# Minibinder variants against a Chromatiaceae WGR domain-containing protein

The target is a WGR domain-containing protein from Chromatiaceae, possibly a single domain of it.

Target sequence: MGQRWINPEKARYYRVVLEQDLFGVWNLIACWGGLHSRRGGMRVTALASLDAGVAALDGIAKRRRQRGYVPMLPPPDPSAW

Starting binder sequence: QQLPYLSHDQQLRLATRTVRLMKRNYGVPEDAILRFDWGGDSDEEAYEEEEPDPNATYIDVNLSEEQAEAILQ

Every structure and binding outcome described here is computed, and none has been measured.

## The first helix and the loops

Trial 1 combines Val19Tyr and Asp41Tyr. Applied to the starting binder, the pair is predicted to be beneficial for binding. In the binder's first helix, Tyr19 lies against target Met42 and Val44 as valine does, and its larger ring may cover this hydrophobic patch better. Binder loop residue Asp41 hydrogen-bonds with the target's Ser37 to Arg39 stretch, whereas Tyr41 makes no lasting contact. Elsewhere, binder Asp31 gains hydrogen bonds to target Val44 and Thr45, and binder Glu44 loses its salt bridge to target Arg39. Neither edit can be credited alone. Both pass into the reference, the best design so far, on which each trial builds.

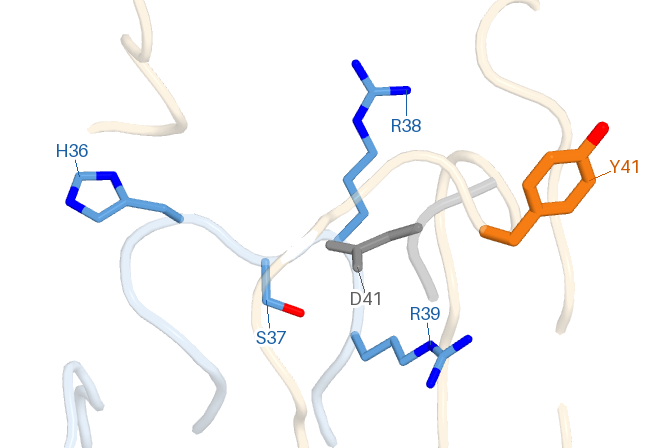
Asp41Tyr, with the old side chain in gray, the new one in orange, and target His36, Ser37, Arg38 and Arg39 in blue. Dashes in these pictures mark polar contacts in a single prediction; the text follows the consensus of the predictions, so the two can differ.

Trial 2 makes the loop edits Ala32Val and Asp53Glu. This mutant should bind the target less avidly than the reference. Either residue at binder position 32 only grazes target Met42, Arg43 and Val44, and either acid at 53 forms a salt bridge with target Arg43. Binder Asp31 loses a backbone hydrogen bond to that arginine, but other contacts appear, so the cause is unclear. Both edits are dropped.

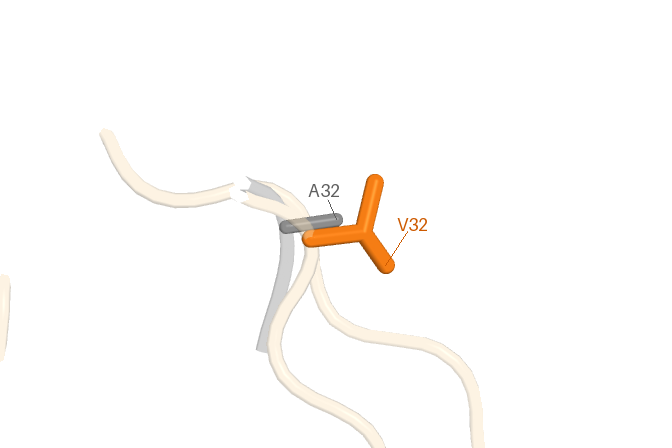
Ala32Val, with no target residue near enough to be drawn.

## The second helix, the strand and their surroundings

Trial 3 is Glu65Leu, in the binder's second helix. For this edit, predicted binding is about steady. Glu65 forms a salt bridge with target Arg38, while leucine has no persistent partner, which suggests that this ion pair adds little. The reference keeps Glu65.

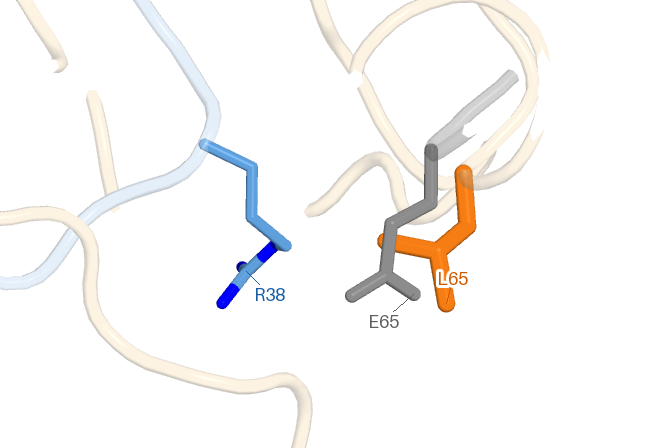
Glu65Leu, shown with target Arg38.

Trial 4 is Ile33Tyr, in the binder's strand. Its predicted consequence is greatly weakened binding. Ile33 rests against target Trp32 and Arg43, and with tyrosine the binder can no longer be placed reliably on the target. The site may fit a compact aliphatic side chain but lack room for a long aromatic one. Ile33 stays.

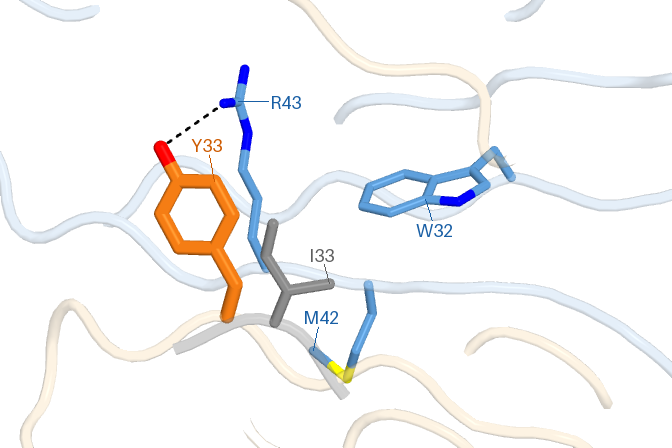
Ile33Tyr, shown with target Trp32, Met42 and Arg43.

Trial 5 is Glu50Ala, in the acidic loop after the binder's strand. If this edit goes ahead, the reference is expected to be the better binder. Glu50 forms salt bridges with target Arg12 and Arg64 and a hydrogen bond with target Tyr69, and alanine retains none of them. A carboxylate held among several partners probably matters more than the simple ion pair at binder position 65. Glu50 is kept.

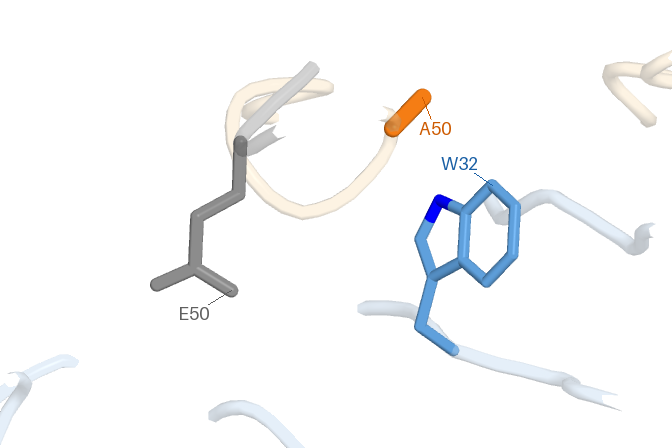
Glu50Ala and target Trp32, with the old binder laid onto the new pose.

Trial 6 pairs Tyr19Val with Leu34Val. Applied to the reference, these edits are predicted to be highly detrimental to binding. Binder Tyr19 covers target Met42 and Val44, and binder Leu34 pairs backbone to backbone with that methionine. The variant yields no trustworthy model of the complex. Val19 does reach the same patch in the starting design, so the strand edit or the combination may be responsible, but the trial cannot separate them. Neither is retained.

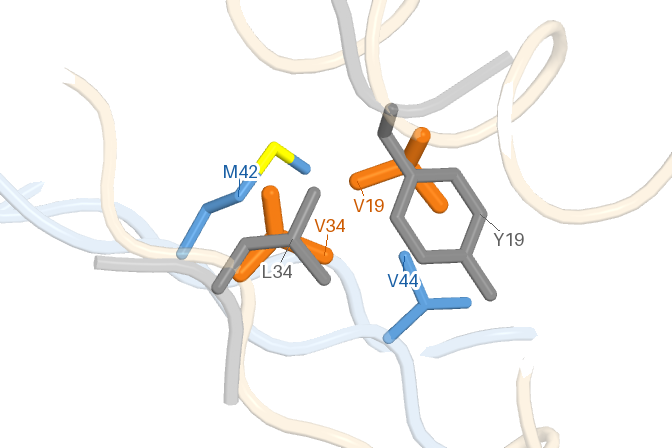
Leu34Val and Tyr19Val, shown with target Met42 and Val44.

Trial 7 is Asp37Phe, in the strand. This mutant should bind far less avidly than the reference. Asp37 lies along target Arg39 and forms a salt bridge with it, while phenylalanine leaves the binding mode uncertain. Replacing a small countercharge with a bulky neutral ring probably suits this basic spot poorly. Asp37 stays.

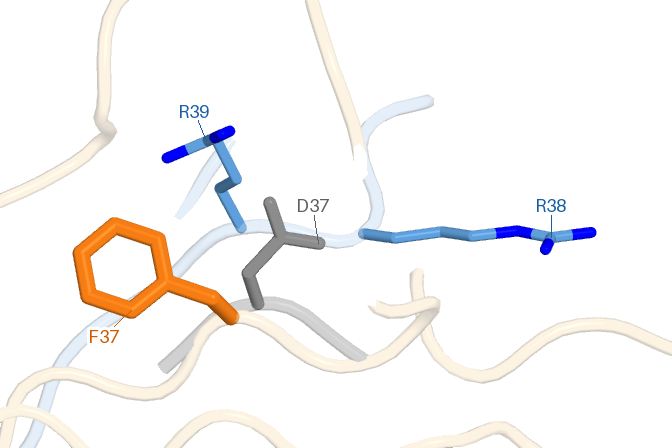
Asp37Phe, shown with target Arg38 and Arg39.

Trial 8 is Phe36Asn, at the neighboring strand position. For this edit, predicted binding is much lower. Phe36 shares a backbone hydrogen bond with target Gly40 and lies across target Gly40, Gly41 and Met42. The asparagine variant has no dependable placement. Glycines leave a flat, exposed stretch of backbone, which a ring can plausibly cover better than a small polar amide. Phe36 is kept.

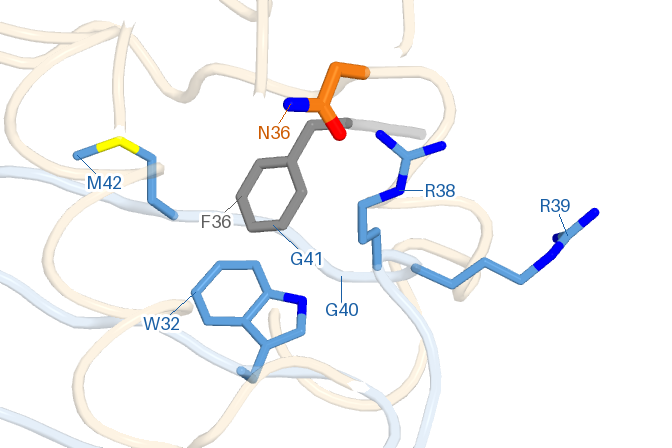
Phe36Asn, shown with target Trp32 and Arg38 through Met42.

## The start of the first helix and the loops flanking the strand

Trial 9 combines His8Phe and Glu49Val. If these edits go ahead, the reference is predicted to be outperformed as a binder. In the first helix, His8 touches target Arg4 and Met72, and Phe8 extends that contact to target Tyr13 and Arg15. Binder loop position 49 only brushes target Trp32 with either side chain. Binder Glu45 and Glu50 also gain backbone hydrogen bonds to target Arg12 and Arg67, respectively. Broader packing at position 8 is a plausible explanation, though it is not isolated. Both edits enter the reference.

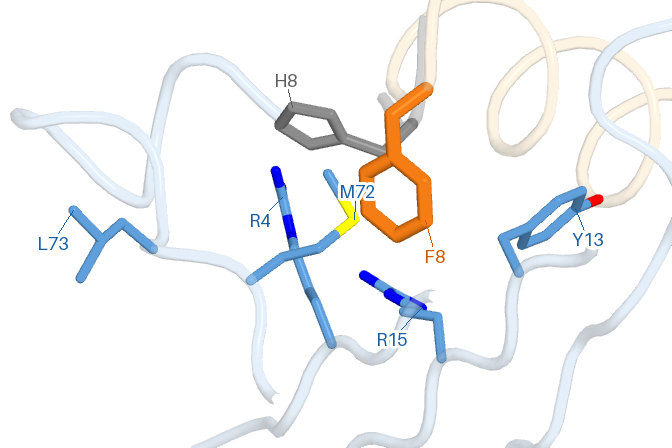
His8Phe, shown with target Arg4, Tyr13, Arg15, Met72 and Leu73.

Trial 10 pairs Asp31Leu with Ile33Leu. The computed consequence is sharply weakened binding. Just before the strand, binder Asp31 forms a salt bridge with target Arg43 and hydrogen bonds with target Arg43, Val44 and Thr45. Binder Ile33 sits against target Trp32 and Arg43. The variant cannot be positioned with confidence. Leucine lacks aspartate's charge and branches differently from isoleucine, so either edit could contribute. Both are discarded.

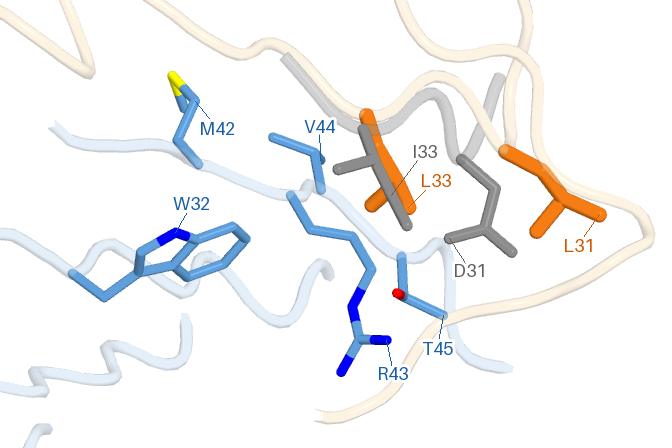
Asp31Leu and Ile33Leu, shown with target Trp32 and Met42 through Thr45.

Trial 11 makes Ser42Thr and Tyr47Asp in the acidic loop. Together they are predicted to be very detrimental to binding. Both original residues lean on target Arg39, and the variant's contacts are too uncertain to read. Losing a ring beside the arginine may be costly, or another acid may repel its neighbors in the loop, but the threonine cannot be ruled out. The reference is unchanged.

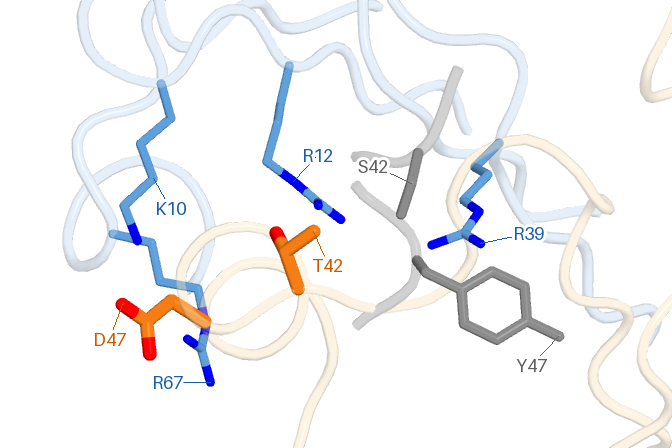
Ser42Thr and Tyr47Asp with target Lys10, Arg12, Arg39 and Arg67, the variant laid onto the earlier design's pose.

Trial 12 combines Leu3Glu and Asp37Ser. This mutant should bind much less avidly than the reference. The backbone of binder Leu3 hydrogen-bonds to target Arg38, whereas Glu3 holds no stable contact. Binder Ser37 gives up the salt bridge to target Arg39 and only skims target Gly40 and Gly41, and the binder sits differently overall. The result agrees with trial 7 in suggesting a need for the acid at 37, although Leu3Glu may share the blame. Neither edit is kept.

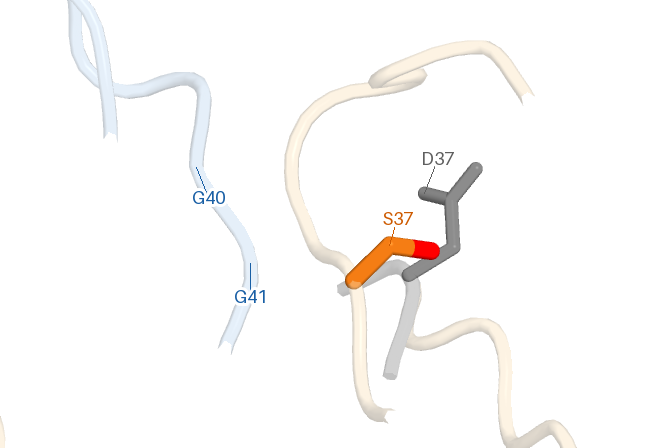
Asp37Ser with target Gly40 and Gly41, the old binder laid onto the new pose.

Trial 13 makes the loop edits Glu30Ser and Glu45Ala. For this pair, modelled binding is far lower. Binder Glu30 hydrogen-bonds to the backbone of target Ala46, while Ser30 makes only slight contact with target Val44. Binder Glu45 lies against target Lys10 and hydrogen-bonds through its backbone to target Arg12, which Ala45 scarcely reaches. Losing these contacts, along with negative charge facing a basic target, may explain the drop. Both glutamates stay.

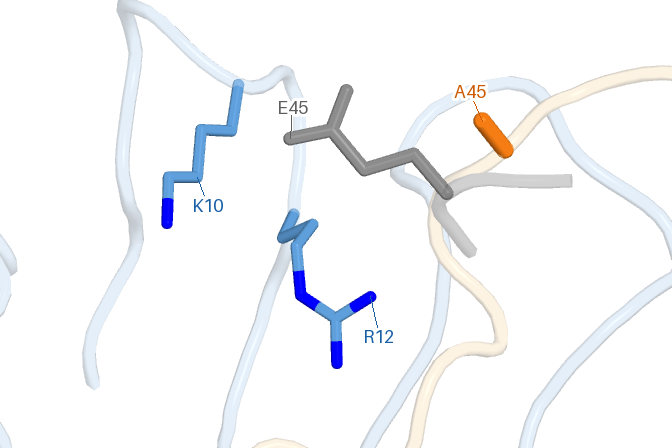
Glu45Ala, shown with target Lys10 and Arg12.

## Around target Arg15, Arg38 and Arg39

Trial 14 is Tyr41Ser. If this loop edit goes ahead, the reference is expected to remain the better binder. Tyr41 only grazes target Ser37 and Arg38, while Ser41 settles against target Arg39, so the local contacts do not explain the result. The effect may be indirect: binder Gln11 loses a hydrogen bond to the backbone of target Gly34, and binder Trp38 and Glu51 lose packing against target Arg39 and Arg67, respectively. Tyr41 is retained.

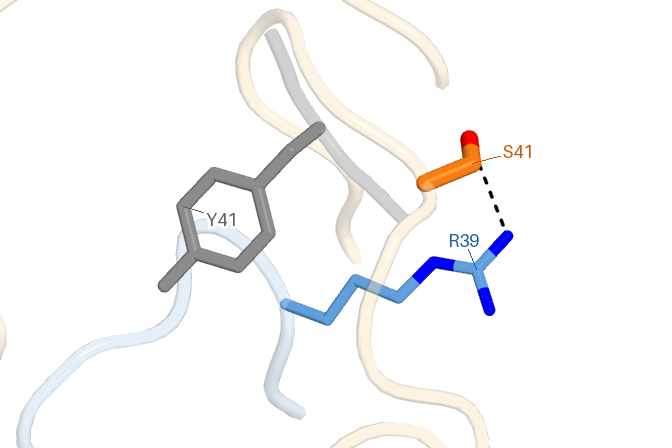
Tyr41Ser and target Arg39, with the old binder laid onto the new pose.

Trial 15 is Phe8Glu, in the first helix. Applied to the reference, it is predicted to be beneficial for binding. Phe8 contacts target Arg4, Tyr13, Arg15 and Met72. Glu8 gives up the methionine but still lies against Tyr13 and Arg15, and forms salt bridges with both arginines. Nearby, binder Asp9 gains a salt bridge to target Arg15, and binder Gln11 gains hydrogen bonds to target Tyr13 and the backbone of target Ser37. Matching the arginines' charge appears to be worth more than covering them with a ring. Glu8 joins the reference.

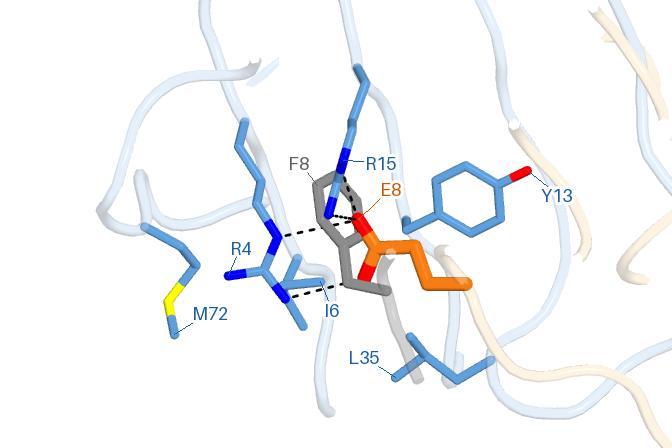
Phe8Glu, shown with target Arg4, Ile6, Tyr13, Arg15, Leu35 and Met72.

Trial 16 pairs Trp38Val with Asp53Glu. The predicted consequence is greatly weakened binding. Just after the strand, binder Trp38 rests on target Arg38 and pairs with its backbone. Valine keeps the pairing but loses the packing, while binder Glu53 preserves the salt bridge to target Arg43. Binder Leu6 also loses contact with target Arg38. An indole ring is a good partner for arginine, so its removal is a likely factor, but Asp53Glu also appears in trial 2 and is never tested alone. Both edits are dropped.

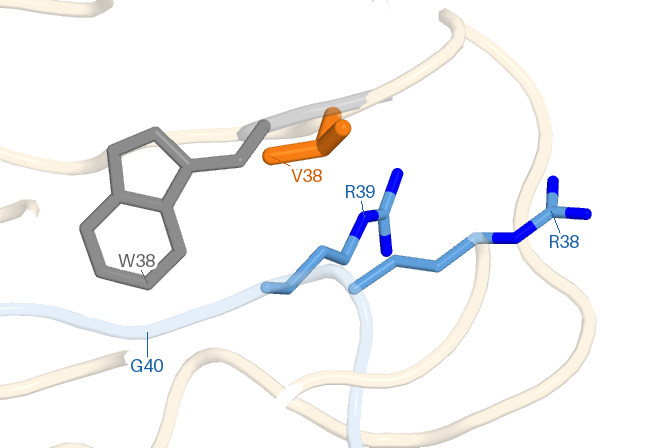
Trp38Val, shown with target Arg38, Arg39 and Gly40.

## The whole interface

The best design overall comes from trial 15 and is predicted to bind far better than the start. It differs from the starting binder by His8Glu, Val19Tyr, Asp41Tyr and Glu49Val.

Final binder sequence: QQLPYLSEDQQLRLATRTYRLMKRNYGVPEDAILRFDWGGYSDEEAYEVEEPDPNATYIDVNLSEEQAEAILQ

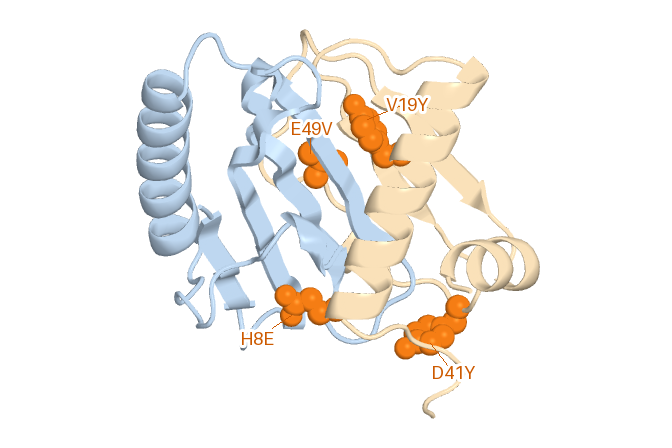
The final complex, with the target in pale blue, the binder in pale orange and the side chains that differ from the start as orange spheres.

The predictions favor a binder that pairs its backbone with the target's Arg38 to Val44 stretch and places acids against the surrounding arginines. Single edits give the clearest support for a compact aliphatic Ile33 against target Trp32 and Arg43, an aromatic Phe36 over target Gly40 and Gly41, and Asp37 beside target Arg39. They also favor Glu8 at target Arg4 and Arg15, Glu50 at target Arg12, Arg64 and Tyr69, and tyrosine over serine at binder position 41.

Paired edits lend less certain support to binder aromatics at 19, 38 and 47, leucine at 34, and acids at 30, 31 and 45. Binder Glu65 appears dispensable, so a salt bridge alone does not mark a position as important. The predictions disfavor a bulky ring at binder position 33, a small polar residue at 36, and removal of the acids at 37 and 50.